Antibody variants against an HTH HARE-type domain-containing protein

The target was an HTH HARE-type domain-containing protein from Actinomycetes: MAERRRPGAVRDSILRAYDAQKKGSELTVAEIRDAVSADLGEDVPSSSVRSYLNINTPDKFIRTARGTYRLVRR

The starting antibody Fv, numbered sequentially along each chain, was: VH: QVQLVQSGAEVKKPGASVKVSCKGSGYTFTNYTIHWVRQAPGQRLEWIGEIGSSTGSTRYNQKFKGRVTLTVDISASTAYMELSSLRSEDTAVYYCARAGFLNPIFDIWGQGTLVTVSS VL: DVVMTQSPLSLPVTPGEPASISCRSSQSVQLSPGKNYLNWYLQKPGQSPQLLIYGASNRFSGVPDRFSGSGSGTDFTLKISRVEAEDVGVYYCMQKLKLPPTFGQGTKVEIK

This is the structural model for those sequences.
Amino acid sequence: MAERRRPGAVRDSILRAYDAQKKGSELTVAEIRDAVSADLGEDVPSSSVRSYLNINTPDKFIRTARGTYRLVRR
Amino acid sequence: QVQLVQSGAEVKKPGASVKVSCKGSGYTFTNYTIHWVRQAPGQRLEWIGEIGSSTGSTRYNQKFKGRVTLTVDISASTAYMELSSLRSEDTAVYYCARAGFLNPIFDIWGQGTLVTVSS
Amino acid sequence: DVVMTQSPLSLPVTPGEPASISCRSSQSVQLSPGKNYLNWYLQKPGQSPQLLIYGASNRFSGVPDRFSGSGSGTDFTLKISRVEAEDVGVYYCMQKLKLPPTFGQGTKVEIK
């Protein structure tokens, strides 16, 4: 179970978004926010998504354009 | 052409485990999540859990806490559901279904696997 | 868990006549205006479920236009404008907003 808003819930949801995409997919912050909000069943601010992505760039993500990220793990 | 094909029916005794396979074909397996849903005789459909086909990340229905394990074998384009400590109440048809994350609908379902648990 | 309640549970119909199925959720399945995470599935006799309607009102690819969905928040309706023999089976509403996703009891549509 799930998804109560616990520490790491947004992180886990972002990673699930990429898990359900073609390897190497580039997703915008807006696409990620929409998908994560639906996945968690609550409105997730774009700032939460952006913060996680930026803190983990370049370690887990590559910024490929303004507001667009690809997961490093292929 | 796009399909999910499940393993055959199983008969088990209480306390045993069952592992059902779900093989995807006709599409890129890693682009979708696999969900598991069951239907006991005369009862509504019940969601068991989901697994990401690429990273293997899982979410489970709390009702099955500790008894269900979902896995994937990417090289075989196959997802598995293992349910342990079987009870007679677990007698059901078990389905797999795929979903996209951006459009979270179950658009393709497997044919179902009957699991019968009897003494 | 979000409880999904359908009515009627049994719906005998005459071919060519309309049918209407209600689904009510115990909590809102609306994330935002116009975004309702409510789907309708049909399970024909001996078959696995098949998707008819997603997002409360969107027909899935290949679904005849005699099927339509409406509603928002907690109250939803599936309508069949003219029932055909191939429409028999059990109709389920399902929410996929709150974990776990949950289904209604089903509405068995059969020809009388």

All structures were computed, and the effects on binding are predictions that have not been tested by experiment.

Trial 1. The light-chain mutation Leu97Asn ranked lower than the starting design and was dropped. The leucine had rested against target Gly41, whereas the asparagine variant could not be placed reliably. Glycine leaves its backbone exposed, and a nonpolar side chain may have covered that surface better than a polar amide could.

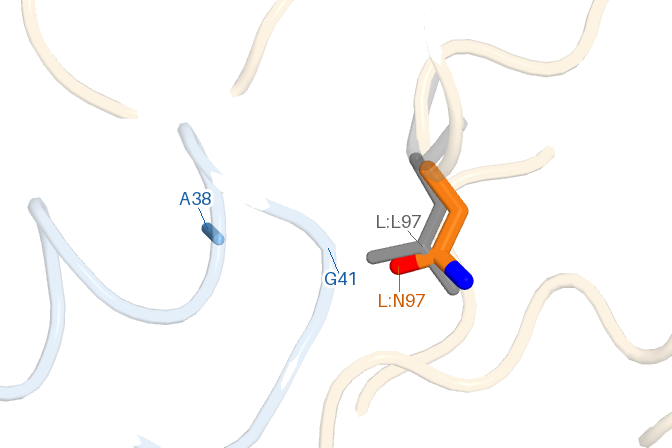
Light-chain Leu97Asn is overlaid on the earlier design's pose, with the old side chain gray, the new one orange, and target Ala38 and Gly41 blue. The close-ups each come from a single predicted structure, whose polar contacts are dashed; only those that persist from model to model count as bonds in the text.

Trial 2. Heavy-chain Asn31Gln left computed binding about the same and was not kept. The asparagine had touched target Lys22 and hydrogen-bonded to its backbone. The longer glutamine kept the contact without the bond, and the backbone of heavy-chain Thr55 lost its hydrogen bond to target Asp19. Neither bond appeared to be decisive.

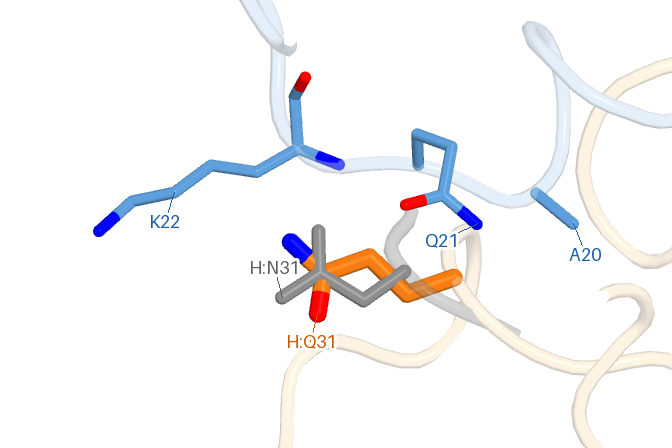
Heavy-chain Asn31Gln is shown with target Ala20, Gln21 and Lys22.

Trial 3. With heavy-chain Asn31Tyr, the ranking was again essentially unchanged, and the starting design remained the best design so far. The tyrosine lay against target Gln21 and Lys22 but gave up the hydrogen bond to the backbone. Broader packing may have offset that loss, or neither mattered much.

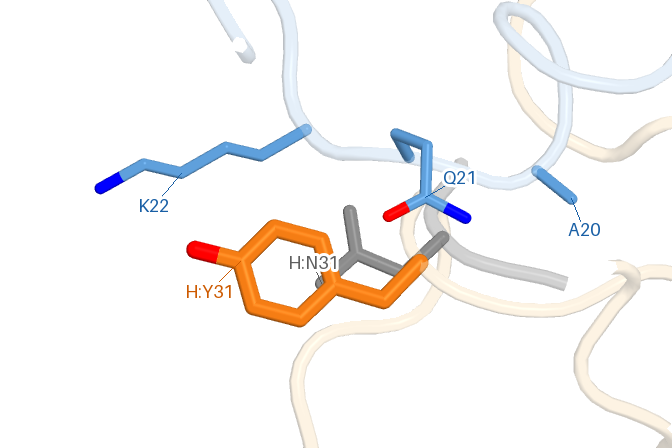
Heavy-chain Asn31Tyr is shown with target Ala20, Gln21 and Lys22.

Trial 4. The heavy-chain Gly52Lys variant was predicted to bind worse and was set aside. The glycine had only grazed target Asp19. Although lysine could in principle pair with that acid, no dependable binding arrangement emerged. Its positive charge may have been unwelcome so near target Arg16.

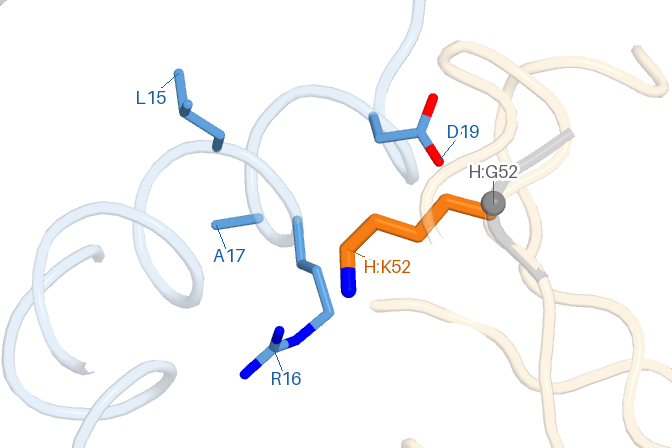
Heavy-chain Gly52Lys is overlaid on the earlier design's pose, beside target Leu15, Arg16, Ala17 and Asp19.

Trial 5. Heavy-chain Thr33Phe improved the modelled interface and was carried forward. Where threonine had scarcely reached target Ala20, phenylalanine packed against both Ala20 and Arg16 of the target helix. A flat ring suits an alanine methyl group and the long side chain of arginine. This gain apparently outweighed the contacts lost between heavy-chain Arg59 and target Arg16, and between heavy-chain Phe101 and target Ala20.

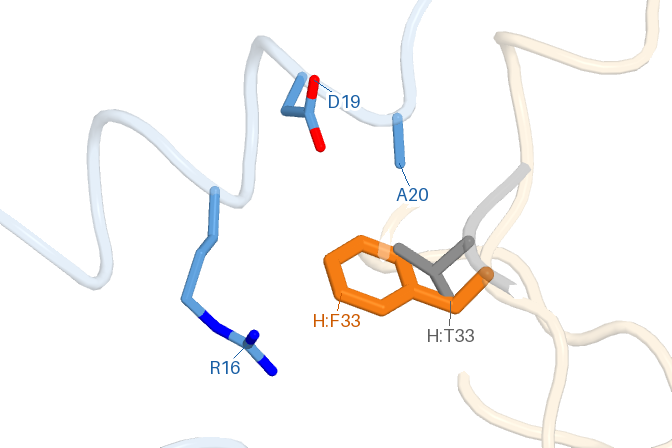
Heavy-chain Thr33Phe is shown with target Arg16, Asp19 and Ala20.

Trial 6. When heavy-chain Asn31Tyr and Phe101Trp were made together, computed binding went down sharply, and neither was kept. Tyr31 added target Lys22 to the asparagine's contact with target Gln21. Trp101 retained target Ala17 and Ala35 and gained Ala20, but lost the phenylalanine's contacts with Arg16 and Asp39. Since Asn31Tyr had been neutral earlier, suspicion fell on the tryptophan, although this trial could not separate them.

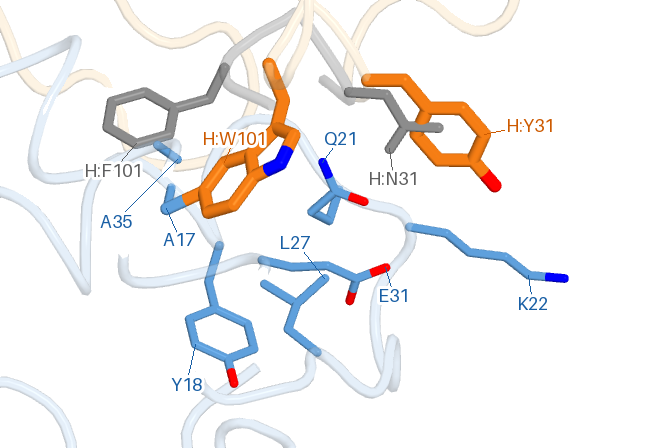
Heavy-chain Phe101Trp and Asn31Tyr are shown with target Ala17, Tyr18, Gln21, Lys22, Leu27, Glu31 and Ala35.

Trial 7. The heavy-chain pair Ser54Tyr and Leu102Met ranked worse than the best design so far and was discarded. The serine had sat against target Asp19, while the tyrosine only brushed target Asp19 and Arg73. The methionine exchanged the leucine's contact with target Gln21 for target Leu27, Glu31 and Ala35. Reaching more residues thus brought no net benefit, and either mutation could have been responsible.

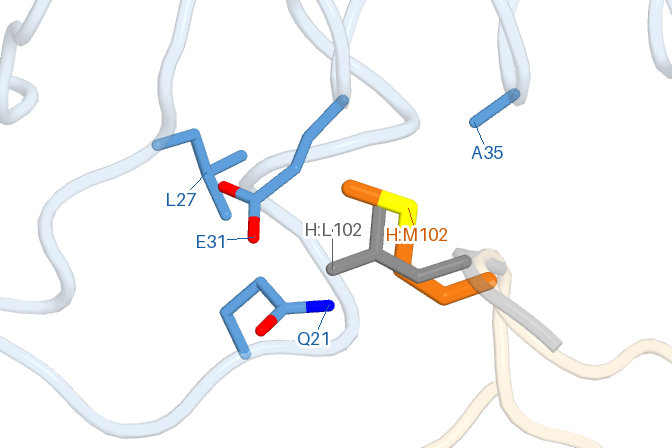
Heavy-chain Leu102Met is shown with target Gln21, Leu27, Glu31 and Ala35.

Trial 8. Combining heavy-chain Phe101Trp with light-chain Lys98Ala made the modelled interface deteriorate greatly, and both were dropped. The phenylalanine had contacted target Arg16, Ala17, Ala35 and Asp39, and the lysine had hydrogen-bonded to the backbone of target Gly41. An alanine side chain cannot make such a bond, but the variant's placement was too uncertain to show what each change did.

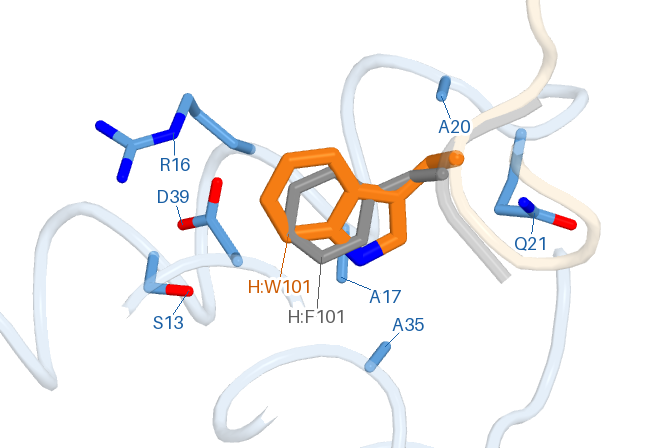
Heavy-chain Phe101Trp is shown with target Ser13, Arg16, Ala17, Ala20, Gln21, Ala35 and Asp39.

Trial 9. A variant carrying heavy-chain Phe33Glu and light-chain Lys98His ranked far lower and was rejected. It had no well-defined position on the target. Glutamate removed the ring lying on target Arg16 and Ala20 and may have been repelled by target Asp19, while histidine may have fallen short of the target Gly41 backbone. Their separate effects remained unknown.

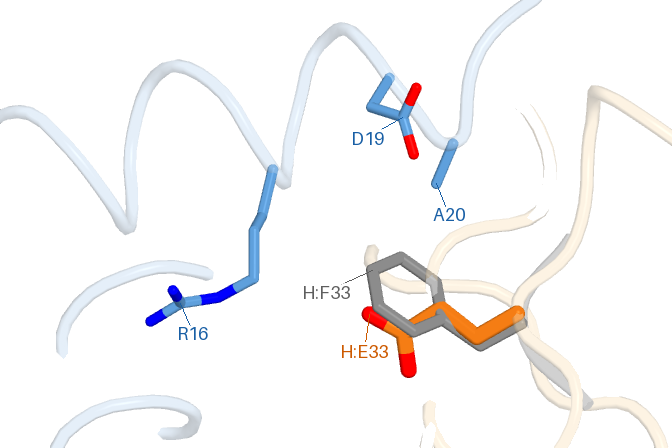
Heavy-chain Phe33Glu is shown with target Arg16, Asp19 and Ala20.

Trial 10. With heavy-chain Phe101Trp alone, the antibody was predicted to bind far worse, so phenylalanine stayed. No trustworthy pose was found. The phenyl ring had bridged two target helices, at Arg16 and Ala17 on one and Ala35 and Asp39 on the other, and the larger indole probably fitted that space poorly. This mutation was enough to account for trials 6 and 8, leaving the cost of light-chain Lys98Ala unresolved.

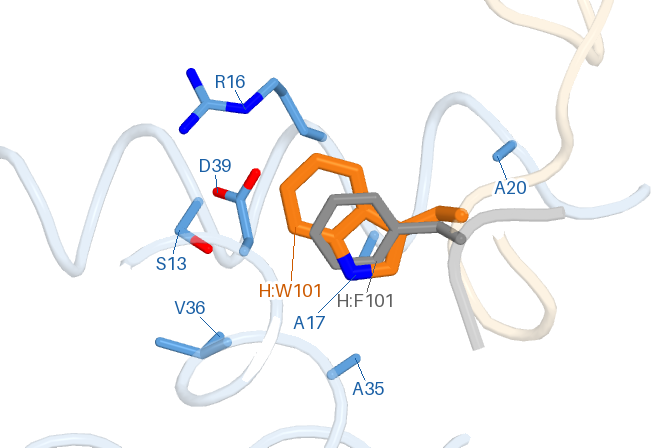
Heavy-chain Phe101Trp is shown with target Ser13, Arg16, Ala17, Ala20, Ala35, Val36 and Asp39.

Trial 11. After heavy-chain Arg59Asn, computed binding went down steeply, and the arginine was retained. Despite lying near the like charge of target Arg16, it had formed a salt bridge with target Asp39 and a hydrogen bond to that residue's backbone. The short, neutral asparagine presumably could not replace these, although its own contacts could not be established.

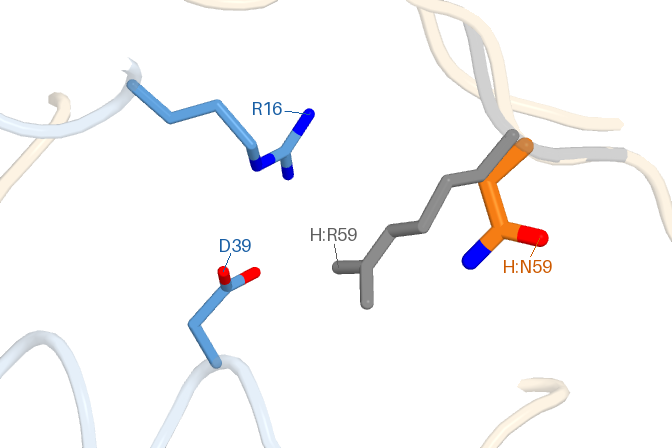
Heavy-chain Arg59Asn is overlaid on the earlier design's pose, beside target Arg16 and Asp39.

Trial 12. Heavy-chain Tyr32Arg ranked much worse and was not adopted. The tyrosine had made no consistent contact with the target. The arginine skimmed target Asp19 and Ala20, and heavy-chain Arg59 regained its packing against target Arg16. These contacts did not explain the loss; the tyrosine may have supported the shape of the antibody's own loops.

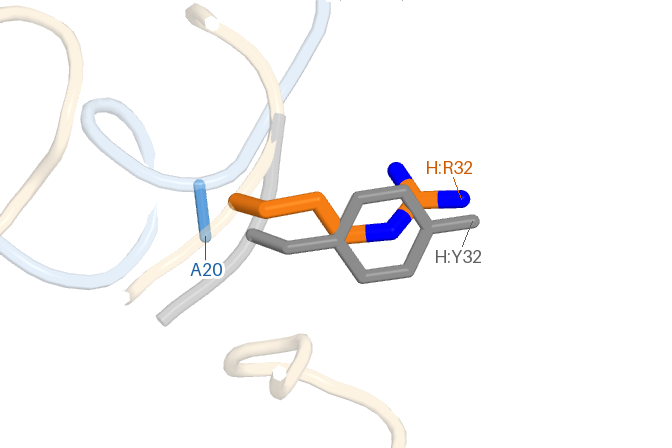
Heavy-chain Tyr32Arg is shown with target Ala20.

Trial 13. With heavy-chain Gly52Leu, computed binding went up substantially, and the variant became the best design so far. Glycine had offered no lasting contact, whereas leucine packed against target Asp19 and Ala20. It probably filled a gap beside the helix without the charge that lysine had brought. Elsewhere, heavy-chain Ser54 gained a hydrogen bond to the target Asp19 backbone, heavy-chain Phe101 reached target Val36, and light-chain Leu31 reached target Asp43, suggesting a closer overall fit.

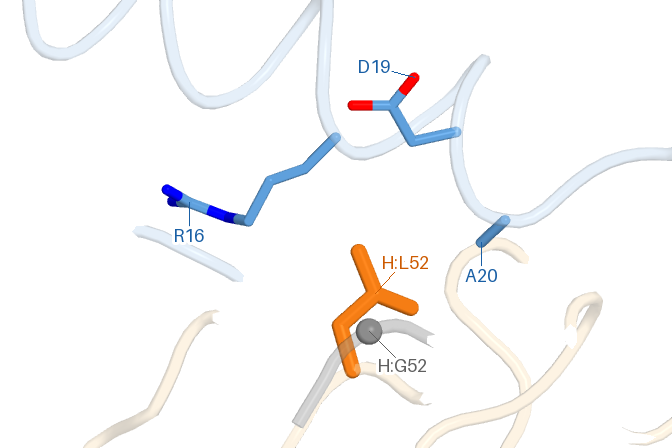
Heavy-chain Gly52Leu is shown with target Arg16, Asp19 and Ala20.

Trial 14. Heavy-chain Asn31Trp and light-chain Pro33Ser together ranked higher, and both were carried forward. The tryptophan lay against target Gln21 and Lys22, which the asparagine had only grazed. The new serine hardly touched target Asp43, but its neighbour, light-chain Ser32, now hydrogen-bonded to that residue through both backbone and side chain. Removing the proline, which had no stable target contact, may have freed the loop to do so. Neither mutation could be credited alone.

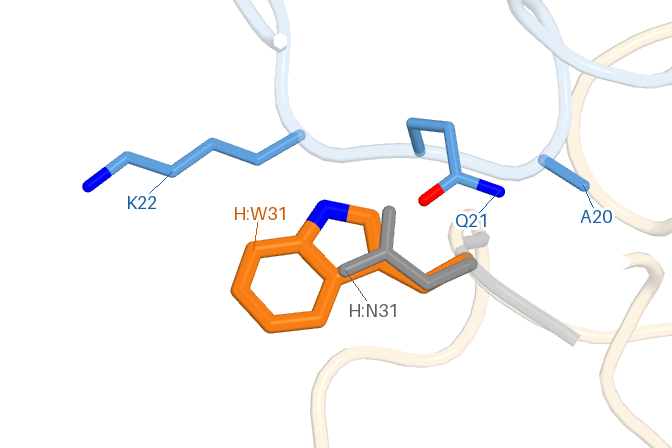
Heavy-chain Asn31Trp is shown with target Ala20, Gln21 and Lys22.

Trial 15. Light-chain Ser32Asn made no appreciable difference to computed binding, and serine was kept. Asparagine preserved the backbone and side-chain hydrogen bonds to target Asp43 and added packing against it. Either small polar residue seemed able to serve this acidic partner.

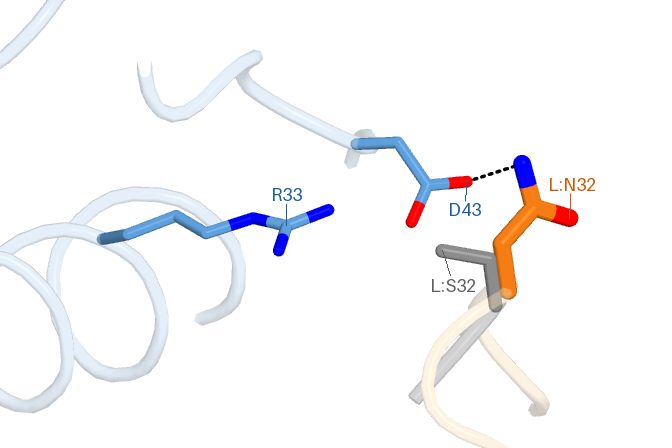
Light-chain Ser32Asn is shown with target Arg33 and Asp43.

Trial 16. Heavy-chain Leu52Tyr ranked about level with the best design so far, so leucine remained. Tyrosine kept the packing on target Asp19 and Ala20, extended it to Arg16, and hydrogen-bonded to Asp19 and the Ala20 backbone. Among other shifts, heavy-chain Ser54 moved its hydrogen bond from the backbone of target Asp19 to the side chain, and heavy-chain Thr55 lost its packing there. Such rearrangements, and the cost of taking polar groups out of water, may have cancelled the gains.

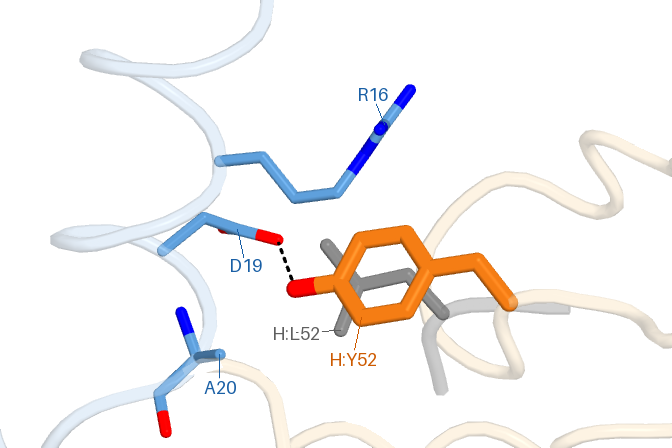
Heavy-chain Leu52Tyr is shown with target Arg16, Asp19 and Ala20.

Trial 17. The heavy-chain Trp31Thr variant was predicted to bind about equally well and was not taken up. The much smaller threonine still packed against target Gln21 and Lys22, so the large ring appeared dispensable. This pointed toward light-chain Pro33Ser as the source of the gain in trial 14, although that mutation was never tried alone.

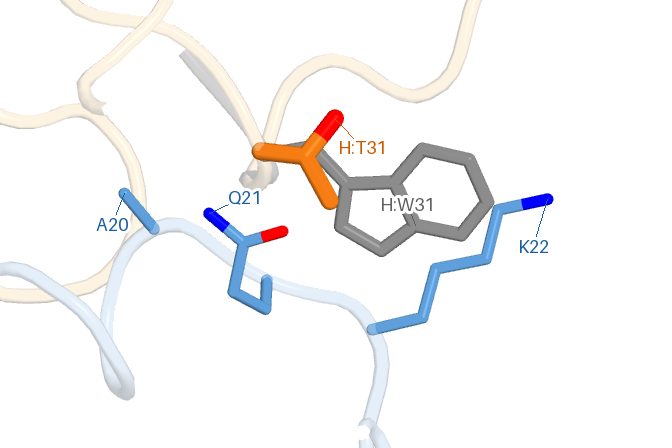
Heavy-chain Trp31Thr is shown with target Ala20, Gln21 and Lys22.

The best design overall came from trial 14 and ranked far higher than the start, with a confidently predicted interface. It carried heavy-chain Asn31Trp, Thr33Phe and Gly52Leu and light-chain Pro33Ser: VH: QVQLVQSGAEVKKPGASVKVSCKGSGYTFTWYFIHWVRQAPGQRLEWIGEILSSTGSTRYNQKFKGRVTLTVDISASTAYMELSSLRSEDTAVYYCARAGFLNPIFDIWGQGTLVTVSS VL: DVVMTQSPLSLPVTPGEPASISCRSSQSVQLSSGKNYLNWYLQKPGQSPQLLIYGASNRFSGVPDRFSGSGSGTDFTLKISRVEAEDVGVYYCMQKLKLPPTFGQGTKVEIK

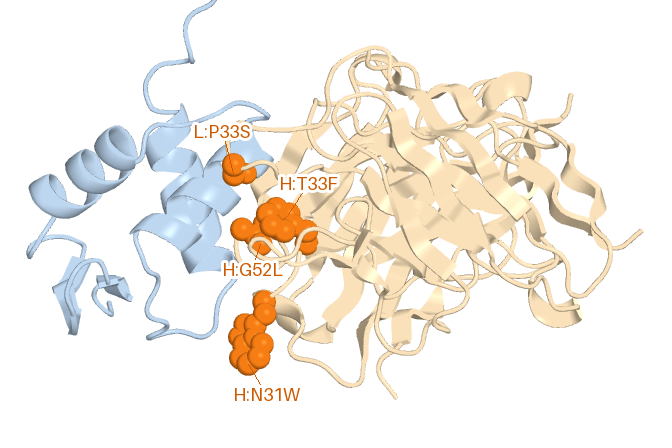
The whole final complex is shown with the target pale blue, the antibody pale orange, and side chains that differ from the start as orange spheres.

Against this target, the predictions favored nonpolar packing on the helices, supported by polar contacts to acidic residues. In the heavy chain, this meant phenylalanine at 101 between the helices, phenylalanine at 33 against target Arg16, a sizeable uncharged residue such as leucine or tyrosine at 52 over target Asp19 and Ala20, and arginine at 59 paired with target Asp39. Heavy-chain position 31 accepted varied side chains.

In the light chain, the predictions favored leucine at 97 against target Gly41 and serine or asparagine at 32 bonded to target Asp43, perhaps helped by serine in place of proline at 33. Light-chain Lys98 bonded to the target Gly41 backbone, but its importance was never isolated. The predictions disfavored asparagine at light-chain 97 and, in the heavy chain, tryptophan at 101, lysine at 52, arginine at 32 and asparagine at 59. Additional contacts did not by themselves raise computed binding.